# Mutating an antibody Fv against a Burkholderiaceae acyl carrier protein

The target is an acyl carrier protein from Burkholderiaceae, and the binder is an antibody Fv with a heavy and a light chain. Nothing here was made or assayed: all structures and effects on binding are computed predictions.

Target sequence: MADREFIDAFAALLEVPAERITDSFVMAEEAVWDSLAFLSTIALIDTHYQRVVDPVAIQSVVTFGELKRLIHAVEV

Starting Fv: VH: EVQLVESGGGVVQPGGSLRLSCAASGFTFNVYDMSWIRQAPGKGLEWVSGINVYLLKKYYRDSVKGRFTISRDNSRKTLYLQMNSLRAEDTAVYYCAREDIEILSGIWLDYWGQGTTVTVSS VL: DIVMTQTPLSLPVTPGEPASISCRSNQDLSKFPGGNSLEWYLQKPGQSPRLLIYKASNRASGVPDRFSGSGAGTDFTLRISRVEAEDVGVYYCMQSHRSPFTFGQGTKVDIK

Here is the predicted structure of the unmutated complex.
Amino acid sequence: MADREFIDAFAALLEVPAERITDSFVMAEEAVWDSLAFLSTIALIDTHYQRVVDPVAIQSVVTFGELKRLIHAVEV
Amino acid sequence: EVQLVESGGGVVQPGGSLRLSCAASGFTFNVYDMSWIRQAPGKGLEWVSGINVYLLKKYYRDSVKGRFTISRDNSRKTLYLQMNSLRAEDTAVYYCAREDIEILSGIWLDYWGQGTTVTVSS
Amino acid sequence: DIVMTQTPLSLPVTPGEPASISCRSNQDLSKFPGGNSLEWYLQKPGQSPRLLIYKASNRASGVPDRFSGSGAGTDFTLRISRVEAEDVGVYYCMQSHRSPFTFGQGTKVDIK
């Protein structure tokens, strides 16, 4: 998985060390997980994967592993 | 033209309840987060509660948590604040405000209503 | 919670003279290039607050050029280059870096 640049950017967005961004990482437990972080994540996904993920689809995502599955599921 | 109009303020005894409304017009309501801010007589501004559009999260200052409930009705373009177990310290003018967002940059409160007055008196 | 401290709390002014208000945060408000999540609001007597400055230095639409914001990190300043009589009111800084959003105590600007 060539996700290192995304994980580094995502960790910076959330103000956590990159090594915390594992499949079990829960975004909503972070104080910085607000609408700015949420919408900025969509922009980071577009930048790193060239995919525009529907904000509604992300609403049910809890873990980083789930986020990755959503990104790859929308890859058509 | 962006407009926010609060209503539902009044005089109530301690322990009572009120429901505030904020009617929105002139913008696409269902894509903006919203906040309630209050100002006690002779005091400064105090953020009370916020509601996300996309995260579906509701935020409260600690002093109102468990007593106040923020909600929105996108079809009516209206923001609500249900206030229960009211206390004298909740006496204030209550404003609703729209949160504007610049992705990878910031959030701010760009438009405010005129306010509605809540008085909790024994 | 992020604590915002304004100085001075009261600022008597003479029309035509410059004025400055300081806002200090107990936490760094920078997060993204080109932005600090610090806003300035003016509440004129009997009115609701109005956005003046967002992201520390950007004037909101319809705000006159005599208002400017500066600063980064934890120290921010609102400047009025030539105070006019209509500028009286209470000025608040607010951080929007993290919920709960928090305001400074307010600076009352009034004519001497």
């Amino acid at each position: 998985m060539a996700d290192r640049e995304f994980i580094d950017a995502f960790a910076a967005l959330l103000e956590v060390p990159a090594e915390r961004i594992t499949d079990s990482f829960v975004m909503a437990e972070e104080a910085v997980w607000d609408s700015l972080a949420f919408l900025s994540t969509i922009a980071l996904i577009d930048t790193h994967y060239q995919r525009v993920v529907d904000p509604v689809a992300i609403q049910s995502v809890v873990t980083f592993g789930e986020l990755k599955r959503l990104i790859h599921a929308v890859e058509v | 033209e962006v407009q926010l109009v609060e209503s539902g303020g009044g005089v109530v005894q301690p322990g009572g309840s009120l429901r505030l409304s904020c009617a929105a017009s002139g913008f696409t309501f269902n894509v903006y987060d919203m906040s309630w801010i209050r100002q006690a007589p002779g005091k400064g501004l105090e953020w009370v509660s916020g509601i996300n559009v996309y995260l579906l999260k509701k935020y409260y200052r600690d002093s109102v948590k468990g007593r106040f409930t923020i909600s929105r009705d996108n079809s009516r373009k209206t923001l609500y604040l249900q206030m229960n177990s009211l206390r004298a310290e909740d006496t204030a003018v209550y404003y609703c405000a729209r949160e504007d967002i610049e992705i990878l940059s910031g959030i701010w409160l760009d438009y405010w209503g005129q306010g509605t007055t809540v008085t909790v008196s024994s | 919670d992020i604590v915002m401290t304004q100085t001075p709390l009261s600022l008597p002014v003479t029309p035509g003279e410059p004025a400055s208000i300081s806002c200090r945060s107990n936490q760094d408000l920078s997060k993204f290039p080109g932005g600090n999540s610090l806003e300035w609001y003016l509440q004129k007597p009997g009115q609701s607050p109005r956005l003046l400055i967002y992201k520390a230095s950007n004037r909101a639409s319809g705000v006159p050029d005599r208002f400017s914001g500066s600063g980064a990190g934890t120290d921010f300043t609102l400047r009025i280059s030539r105070v006019e009589a209509e500028d009286v009111g209470v000025y608040y800084c607010m951080q929007s870096h993290r919920s709960p959003f928090t305001f400074g105590q307010g600076t009352k600007v009034d004519i001497k």

Residues are numbered sequentially along each chain, without an antibody numbering scheme.

The starting design sits on a largely helical surface, centred on the target's stretch from S35 to S40. In CDR-H3, heavy I101, I103 and I107 together cover target S35, L36, L39 and S40, while the backbone of heavy L104 hydrogen-bonds to S40. Heavy D33 and N52 both hydrogen-bond to target S35.

On one flank, CDR-H2 lays heavy Y54 and L55 against target F38 and its neighbours, and heavy K57 hydrogen-bonds to the backbone of target W33. On the other, CDR-L1 places light F32 against target L13 and L36. Light K31 rests on target L13, hydrogen-bonds to its backbone and forms a salt bridge with target E15.

Each mutant is built on the best design so far, called the current lead, and compared with it. The starting design is the first lead.

## Light F32P

With light F32P, the modelled interface deteriorates. The phenylalanine in CDR-L1 lies against target L13 and L36, a natural pairing of an aromatic ring with leucines. Proline has a shorter reach and restricts the backbone, so it may leave that patch uncovered. The mutant cannot be placed reliably on the target, which leaves this explanation tentative. F32 stays.

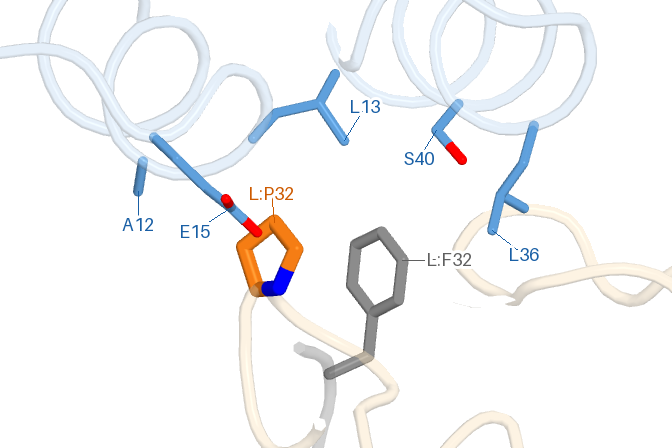
Light F32P laid onto the earlier design's pose near target L13 and L36, with the old side chain gray, the new one orange and target residues blue. Dashes in these pictures mark polar contacts in a single prediction; the description keeps to bonds found in a majority of the models.

## Heavy Y54V

The modelled interface also deteriorates when heavy Y54 becomes valine. This CDR-H2 tyrosine spans target F38, L39 and P55, and its backbone hydrogen-bonds to target Q59. Valine is hydrophobic but probably too short to cover the same surface. No dependable pose emerges to show what it touches, and the lead keeps its tyrosine.

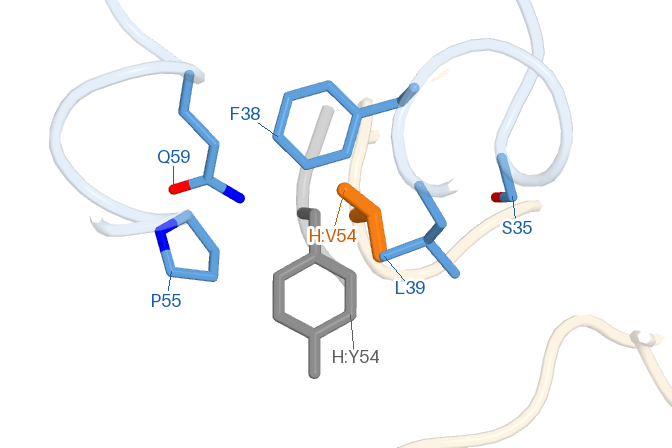
Heavy Y54V shown with target F38, L39, P55 and Q59.

## Heavy N52G/light P33F

Heavy N52G/light P33F improves the modelled interface. Light P33 has no consistent contact with the target, whereas phenylalanine reaches target L13 and L44, extending the hydrophobic contact made by CDR-L1. In CDR-H2, glycine gives up the hydrogen bond from heavy N52 to target S35 and only grazes that serine.

The surroundings adjust too. Light F32 moves from target L13 to A12, light K31 loses its hydrogen bond to the L13 backbone, and heavy Y54 leaves target P55. The new aromatic contact is a plausible source of the gain, but the mutations arrive together and their shares cannot be separated. Both are carried forward.

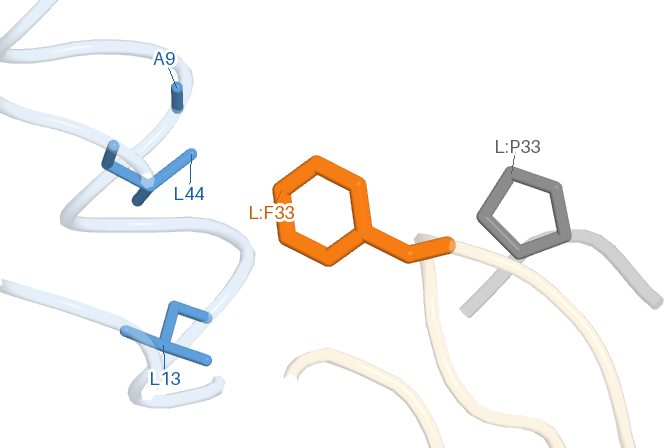
Light P33F near target A9, L13 and L44, with the old binder laid onto the new pose.

## Heavy I103E

Heavy I103E makes the modelled interface deteriorate sharply. The isoleucine in CDR-H3 rests on target L39 and S40, in the middle of the site. Glutamate would have to shed water to sit there, with no obvious positive partner to compensate. That cost is an inference, since the mutant yields no trustworthy pose. I103 remains.

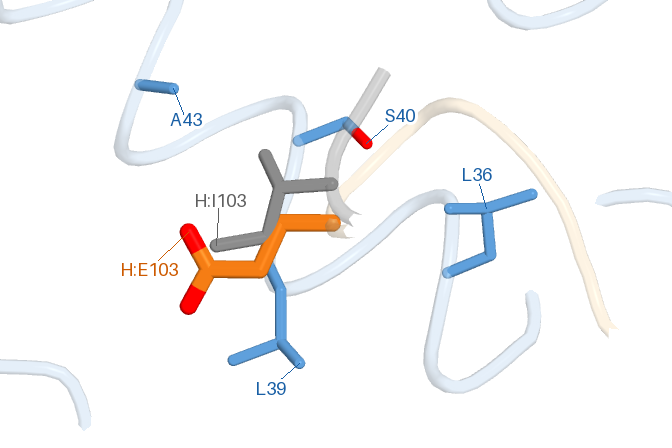
Heavy I103E laid onto the earlier design's pose beside target L36, L39, S40 and A43.

## Light K31R

Replacing light K31 with arginine improves the modelled interface. In the current lead, this CDR-L1 lysine has only glancing contact with target E15 and L36. Arginine settles against L36, perhaps because its longer side chain and flat guanidinium group offer the leucine more surface. The charge is unchanged and the new contact is one of packing, a reminder that charged side chains also contribute through shape. R31 joins the lead.

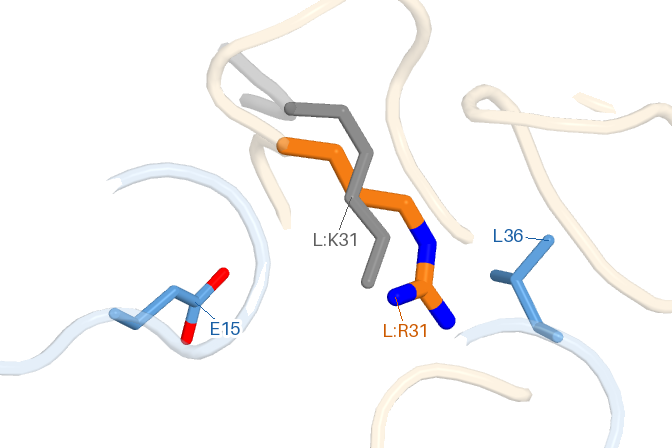
Light K31R shown with target E15 and L36.

## Heavy L55F

Under heavy L55F, the modelled interface deteriorates. The CDR-H2 leucine fits against target W33, D34 and F38. Phenylalanine keeps W33 and F38 but trades D34 for Q59. Although an aromatic ring might seem a good match for aromatic neighbours, its rigid bulk may fit this spot less well than a branched aliphatic chain. Leucine is retained.

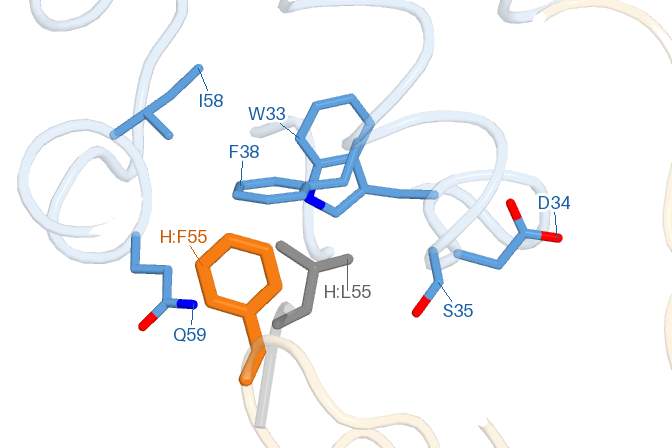
Heavy L55F shown with target W33, D34, F38 and Q59.

## Light F32P beside F33

On the current lead, light F32P improves the modelled interface. The phenylalanine now packs only against target A12, while proline touches both A12 and E15.

The same mutation was unfavourable in the starting design, where F32 covered target L13 and L36. Since then, light F33 has taken up L13 and light R31 has reached L36. The ring at position 32 has probably become dispensable, and proline may help hold the loop in shape. A mutation's effect can thus reverse when its neighbours change. P32 is carried forward.

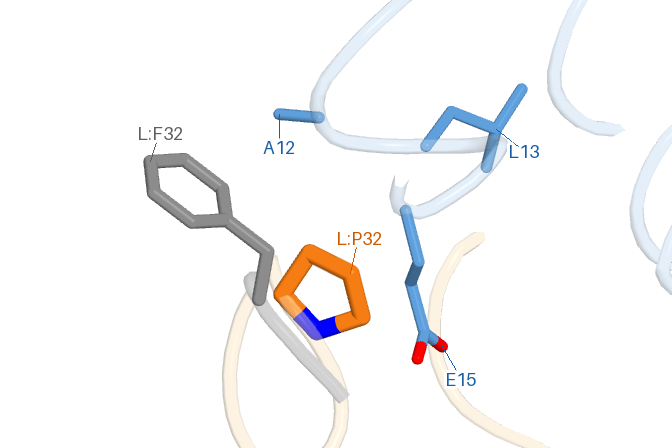
Light F32P shown with target A12, L13 and E15.

## Heavy L55Y

The modelled interface deteriorates markedly with heavy L55Y. Tyrosine touches the same target residues as leucine, namely W33, D34 and F38. Nearby, heavy Y54 regains target P55, but heavy K57 loses its hydrogen bond to the backbone of target W33. Taken with the phenylalanine mutant, this suggests that a ring is awkward here and that the hydroxyl may add crowding. The lead keeps L55.

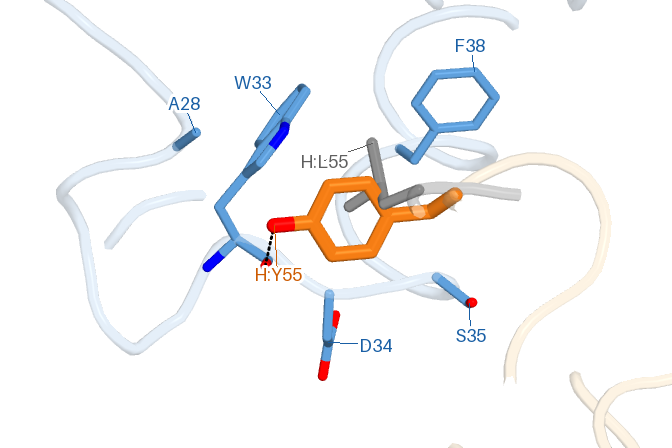
Heavy L55Y shown with target A28, W33, D34 and F38.

## Light F33N

Light F33N causes a large deterioration in the modelled interface. In the current lead, the phenylalanine covers target A9, L13 and L44. The smaller, polar asparagine finds no lasting contact, and neighbouring light P32 loses touch with target E15. This single mutation shows how much the lead depends on F33, most likely for covering that nonpolar patch. F33 stays.

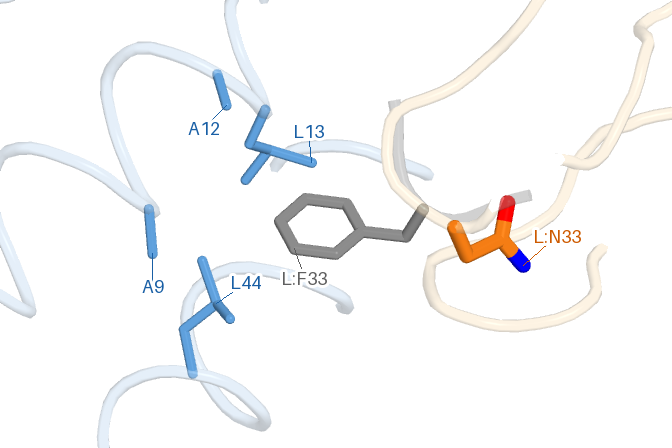
Light F33N shown with target A9, A12, L13 and L44.

## Heavy S105G/light H97K

Together, heavy S105G and light H97K improve the modelled interface. In CDR-L3, histidine only brushes target E15, whereas lysine, longer and more reliably charged, forms a salt bridge with it. In CDR-H3, position 105 stays at the fringe of target L36 as either serine or glycine. Light P32 also gains target L13, while light R31 lets go of L36.

The salt bridge is the most visible explanation, but glycine could also ease the conformation of CDR-H3, and neither mutation is examined alone. Both enter the lead.

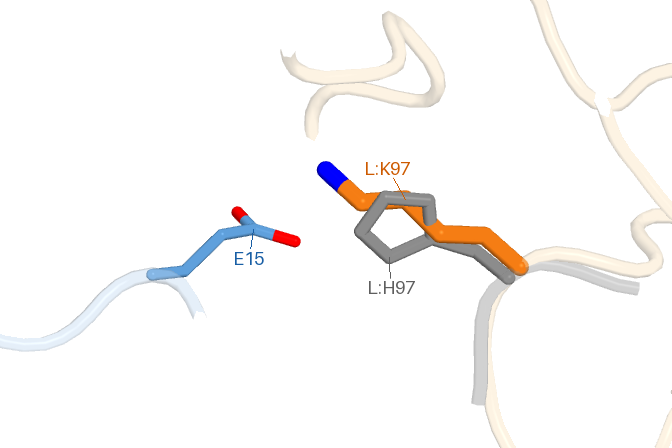
Light H97K shown with target E15.

## Heavy G106Y

With tyrosine in place of heavy G106, the modelled interface deteriorates steeply. Neither residue does more than skim target L36, so the added bulk brings no useful contact from CDR-H3. The losses appear in the other chain, where light P32 leaves target L13 and light F33 leaves L44. Tyrosine may crowd the neighbouring loops or disfavour a backbone shape that glycine allows. G106 is kept.

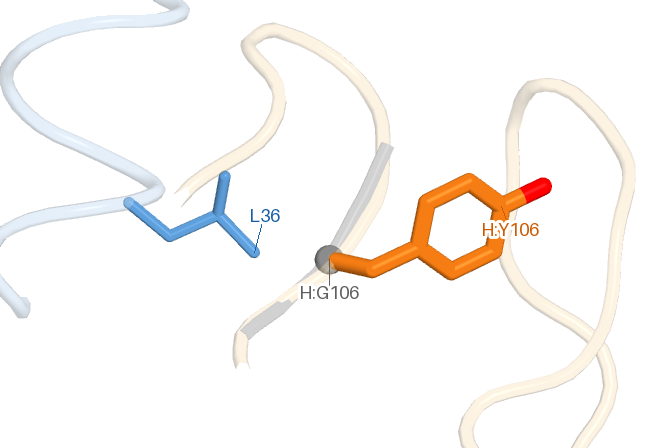
Heavy G106Y shown with target L36.

## Heavy L55I

Heavy L55I leaves the modelled interface essentially unchanged. Isoleucine preserves the contacts with target W33, D34 and F38, and heavy K57 adds a hydrogen bond to the backbone of target E30 without a clear benefit. Alongside the aromatic mutants, this points to a preference for a medium-sized aliphatic side chain. The lead continues with leucine.

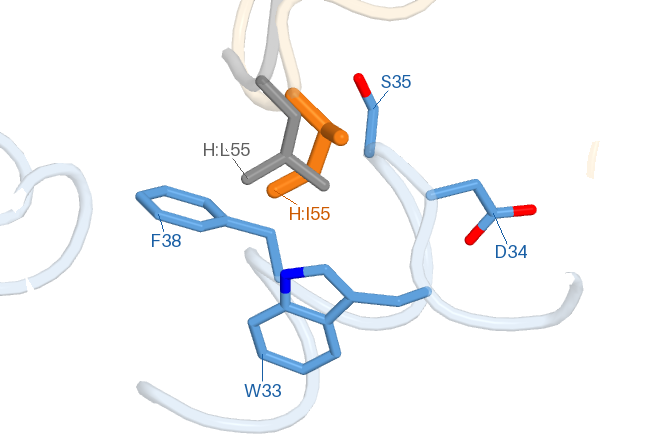
Heavy L55I shown with target W33, D34, S35 and F38.

## Heavy Y54F

The modelled interface holds steady with heavy Y54F. Phenylalanine covers target F38 and L39 as tyrosine does, and the hydrogen bond to target Q59 survives because it comes from the binder's backbone. The ring appears to do the side chain's work, with little help from the hydroxyl. In the absence of a gain, Y54 remains.

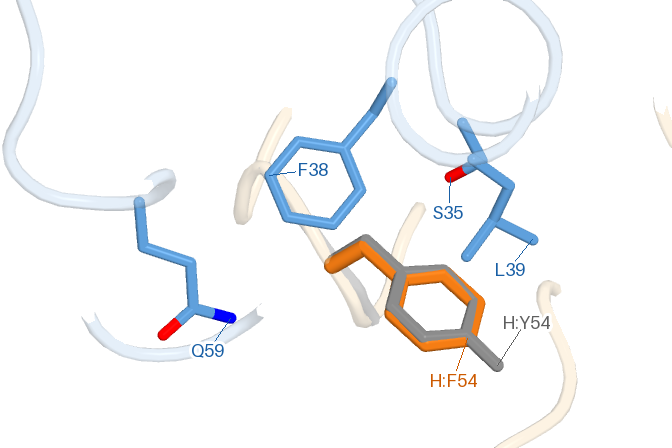
Heavy Y54F shown with target F38, L39 and Q59.

## Heavy E102D

Shortening heavy E102 to aspartate makes the modelled interface deteriorate. Both acids have only marginal contact with target L36, so the contacts do not explain the result. An effect on the shape of CDR-H3 is possible, but not shown. The lead retains glutamate.

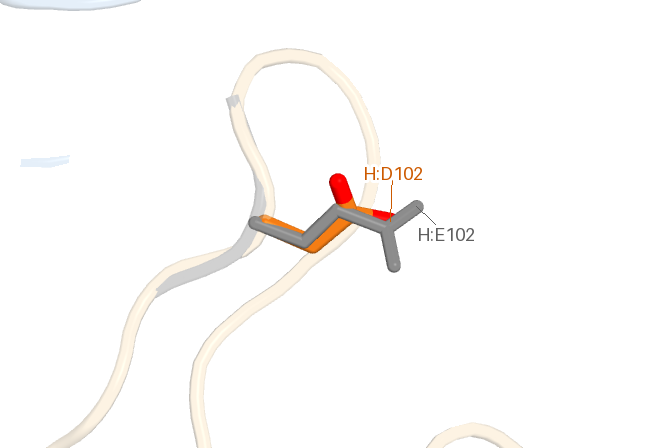
Heavy E102D, with no target residue close enough to be drawn.

## Heavy Y54V/light K97R

For heavy Y54V/light K97R, the modelled interface deteriorates. Valine keeps target F38 and the backbone hydrogen bond to Q59, and now packs against Q59 too, but it no longer reaches L39. Arginine preserves the salt bridge to target E15, although light P32 loses its contacts with L13 and E15.

The loss of L39 agrees with the earlier valine mutant in suggesting that position 54 needs a ring's reach. Arginine may also disturb CDR-L1, so the decline cannot be assigned to either mutation. Neither is adopted.

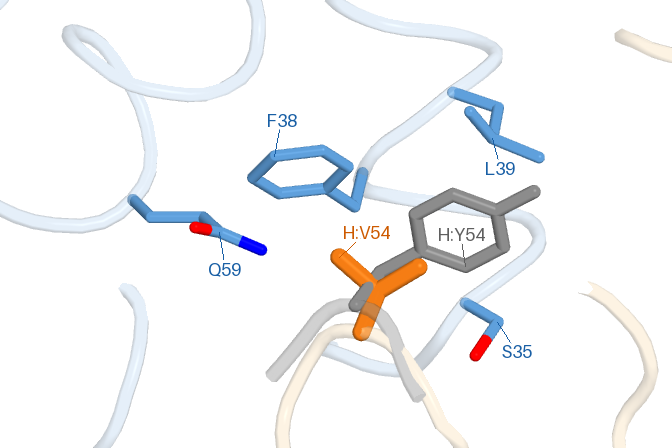
Heavy Y54V shown with target S35, F38, L39 and Q59.

## Heavy G52S

Heavy G52S makes no appreciable difference to the modelled interface. Serine restores a hydrogen bond to target S35, which glycine hardly reaches, and heavy L56 gains contact with target Q59. Meanwhile, heavy K57 loses its bond to the backbone of target W33. These changes may offset one another, and heavy D33 already gives S35 a partner. G52 stays.

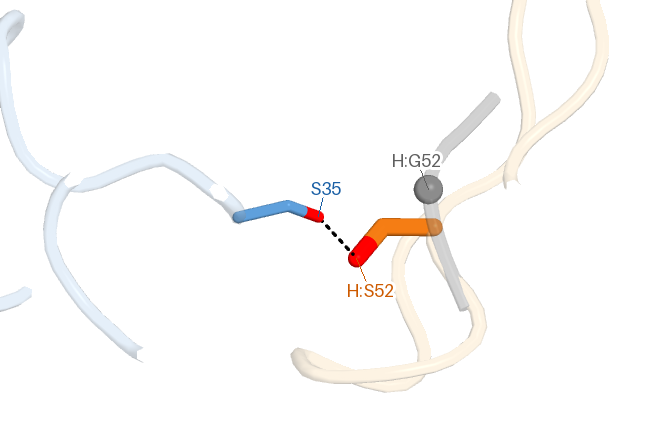
Heavy G52S shown with target S35.

## Heavy D33Y/light F33M

The modelled interface deteriorates severely with heavy D33Y/light F33M. In CDR-H1, a bulky ring replaces the aspartate that hydrogen-bonds to target S35. In CDR-L1, flexible methionine replaces the ring lying on target L13 and L44. Either could be costly, but the mutations come together and the mutant's pose is too uncertain to tell them apart. The current lead stands.

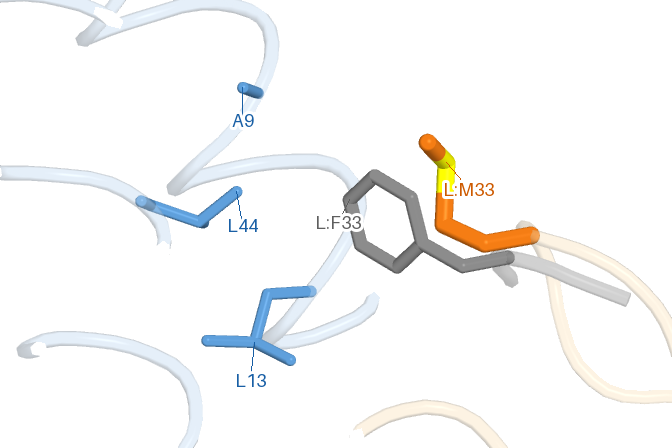
Light F33M laid onto the earlier design's pose near target A9, L13 and L44.

## The resulting design

The best design overall carries heavy N52G/S105G and light K31R/F32P/P33F/H97K. Its modelled interface is greatly improved over the start, and its pose is predicted with confidence.

Final Fv: VH: EVQLVESGGGVVQPGGSLRLSCAASGFTFNVYDMSWIRQAPGKGLEWVSGIGVYLLKKYYRDSVKGRFTISRDNSRKTLYLQMNSLRAEDTAVYYCAREDIEILGGIWLDYWGQGTTVTVSS VL: DIVMTQTPLSLPVTPGEPASISCRSNQDLSRPFGGNSLEWYLQKPGQSPRLLIYKASNRASGVPDRFSGSGAGTDFTLRISRVEAEDVGVYYCMQSKRSPFTFGQGTKVDIK

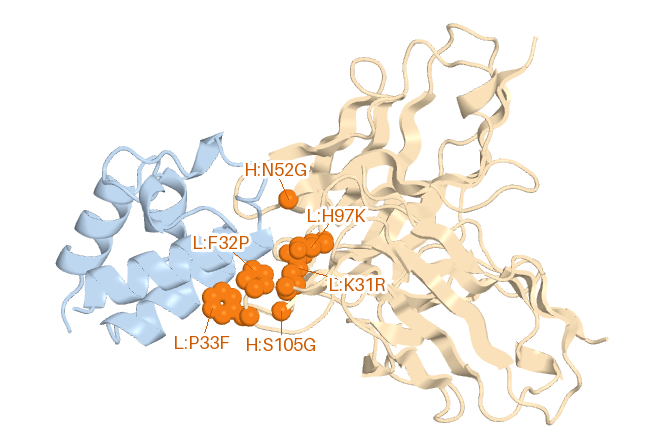
The whole final complex, with the target pale blue, the binder pale orange and the side chains that differ from the start as orange spheres.

## What this target wants from a binder

The predictions favor a hydrophobic centre, with heavy I101, I103, L104 and I107 covering target L36, L39, S40 and L44. Polar anchors accompany it: heavy D33 to target S35, the heavy L104 backbone to S40, and heavy K57 to the W33 backbone.

Around target F38, they favor an aromatic ring at heavy 54, either tyrosine or phenylalanine, and leucine or isoleucine at heavy 55. Glycine and serine serve about equally at heavy 52. On the opposite flank, they favor phenylalanine at light 33 over target L13 and L44, with proline at light 32 only once its neighbours have changed. Target E15 is met by positive side chains, light K97 and the original light R98. Arginine is preferred to lysine at light 31, though its packing on L36 does not persist.

The changes to avoid, by these predictions, are glutamate at heavy 103, aromatic rings at heavy 55, valine at heavy 54 and a small polar residue at light 33. Heavy E102 and G106 are also best left in place, even though they scarcely touch the target.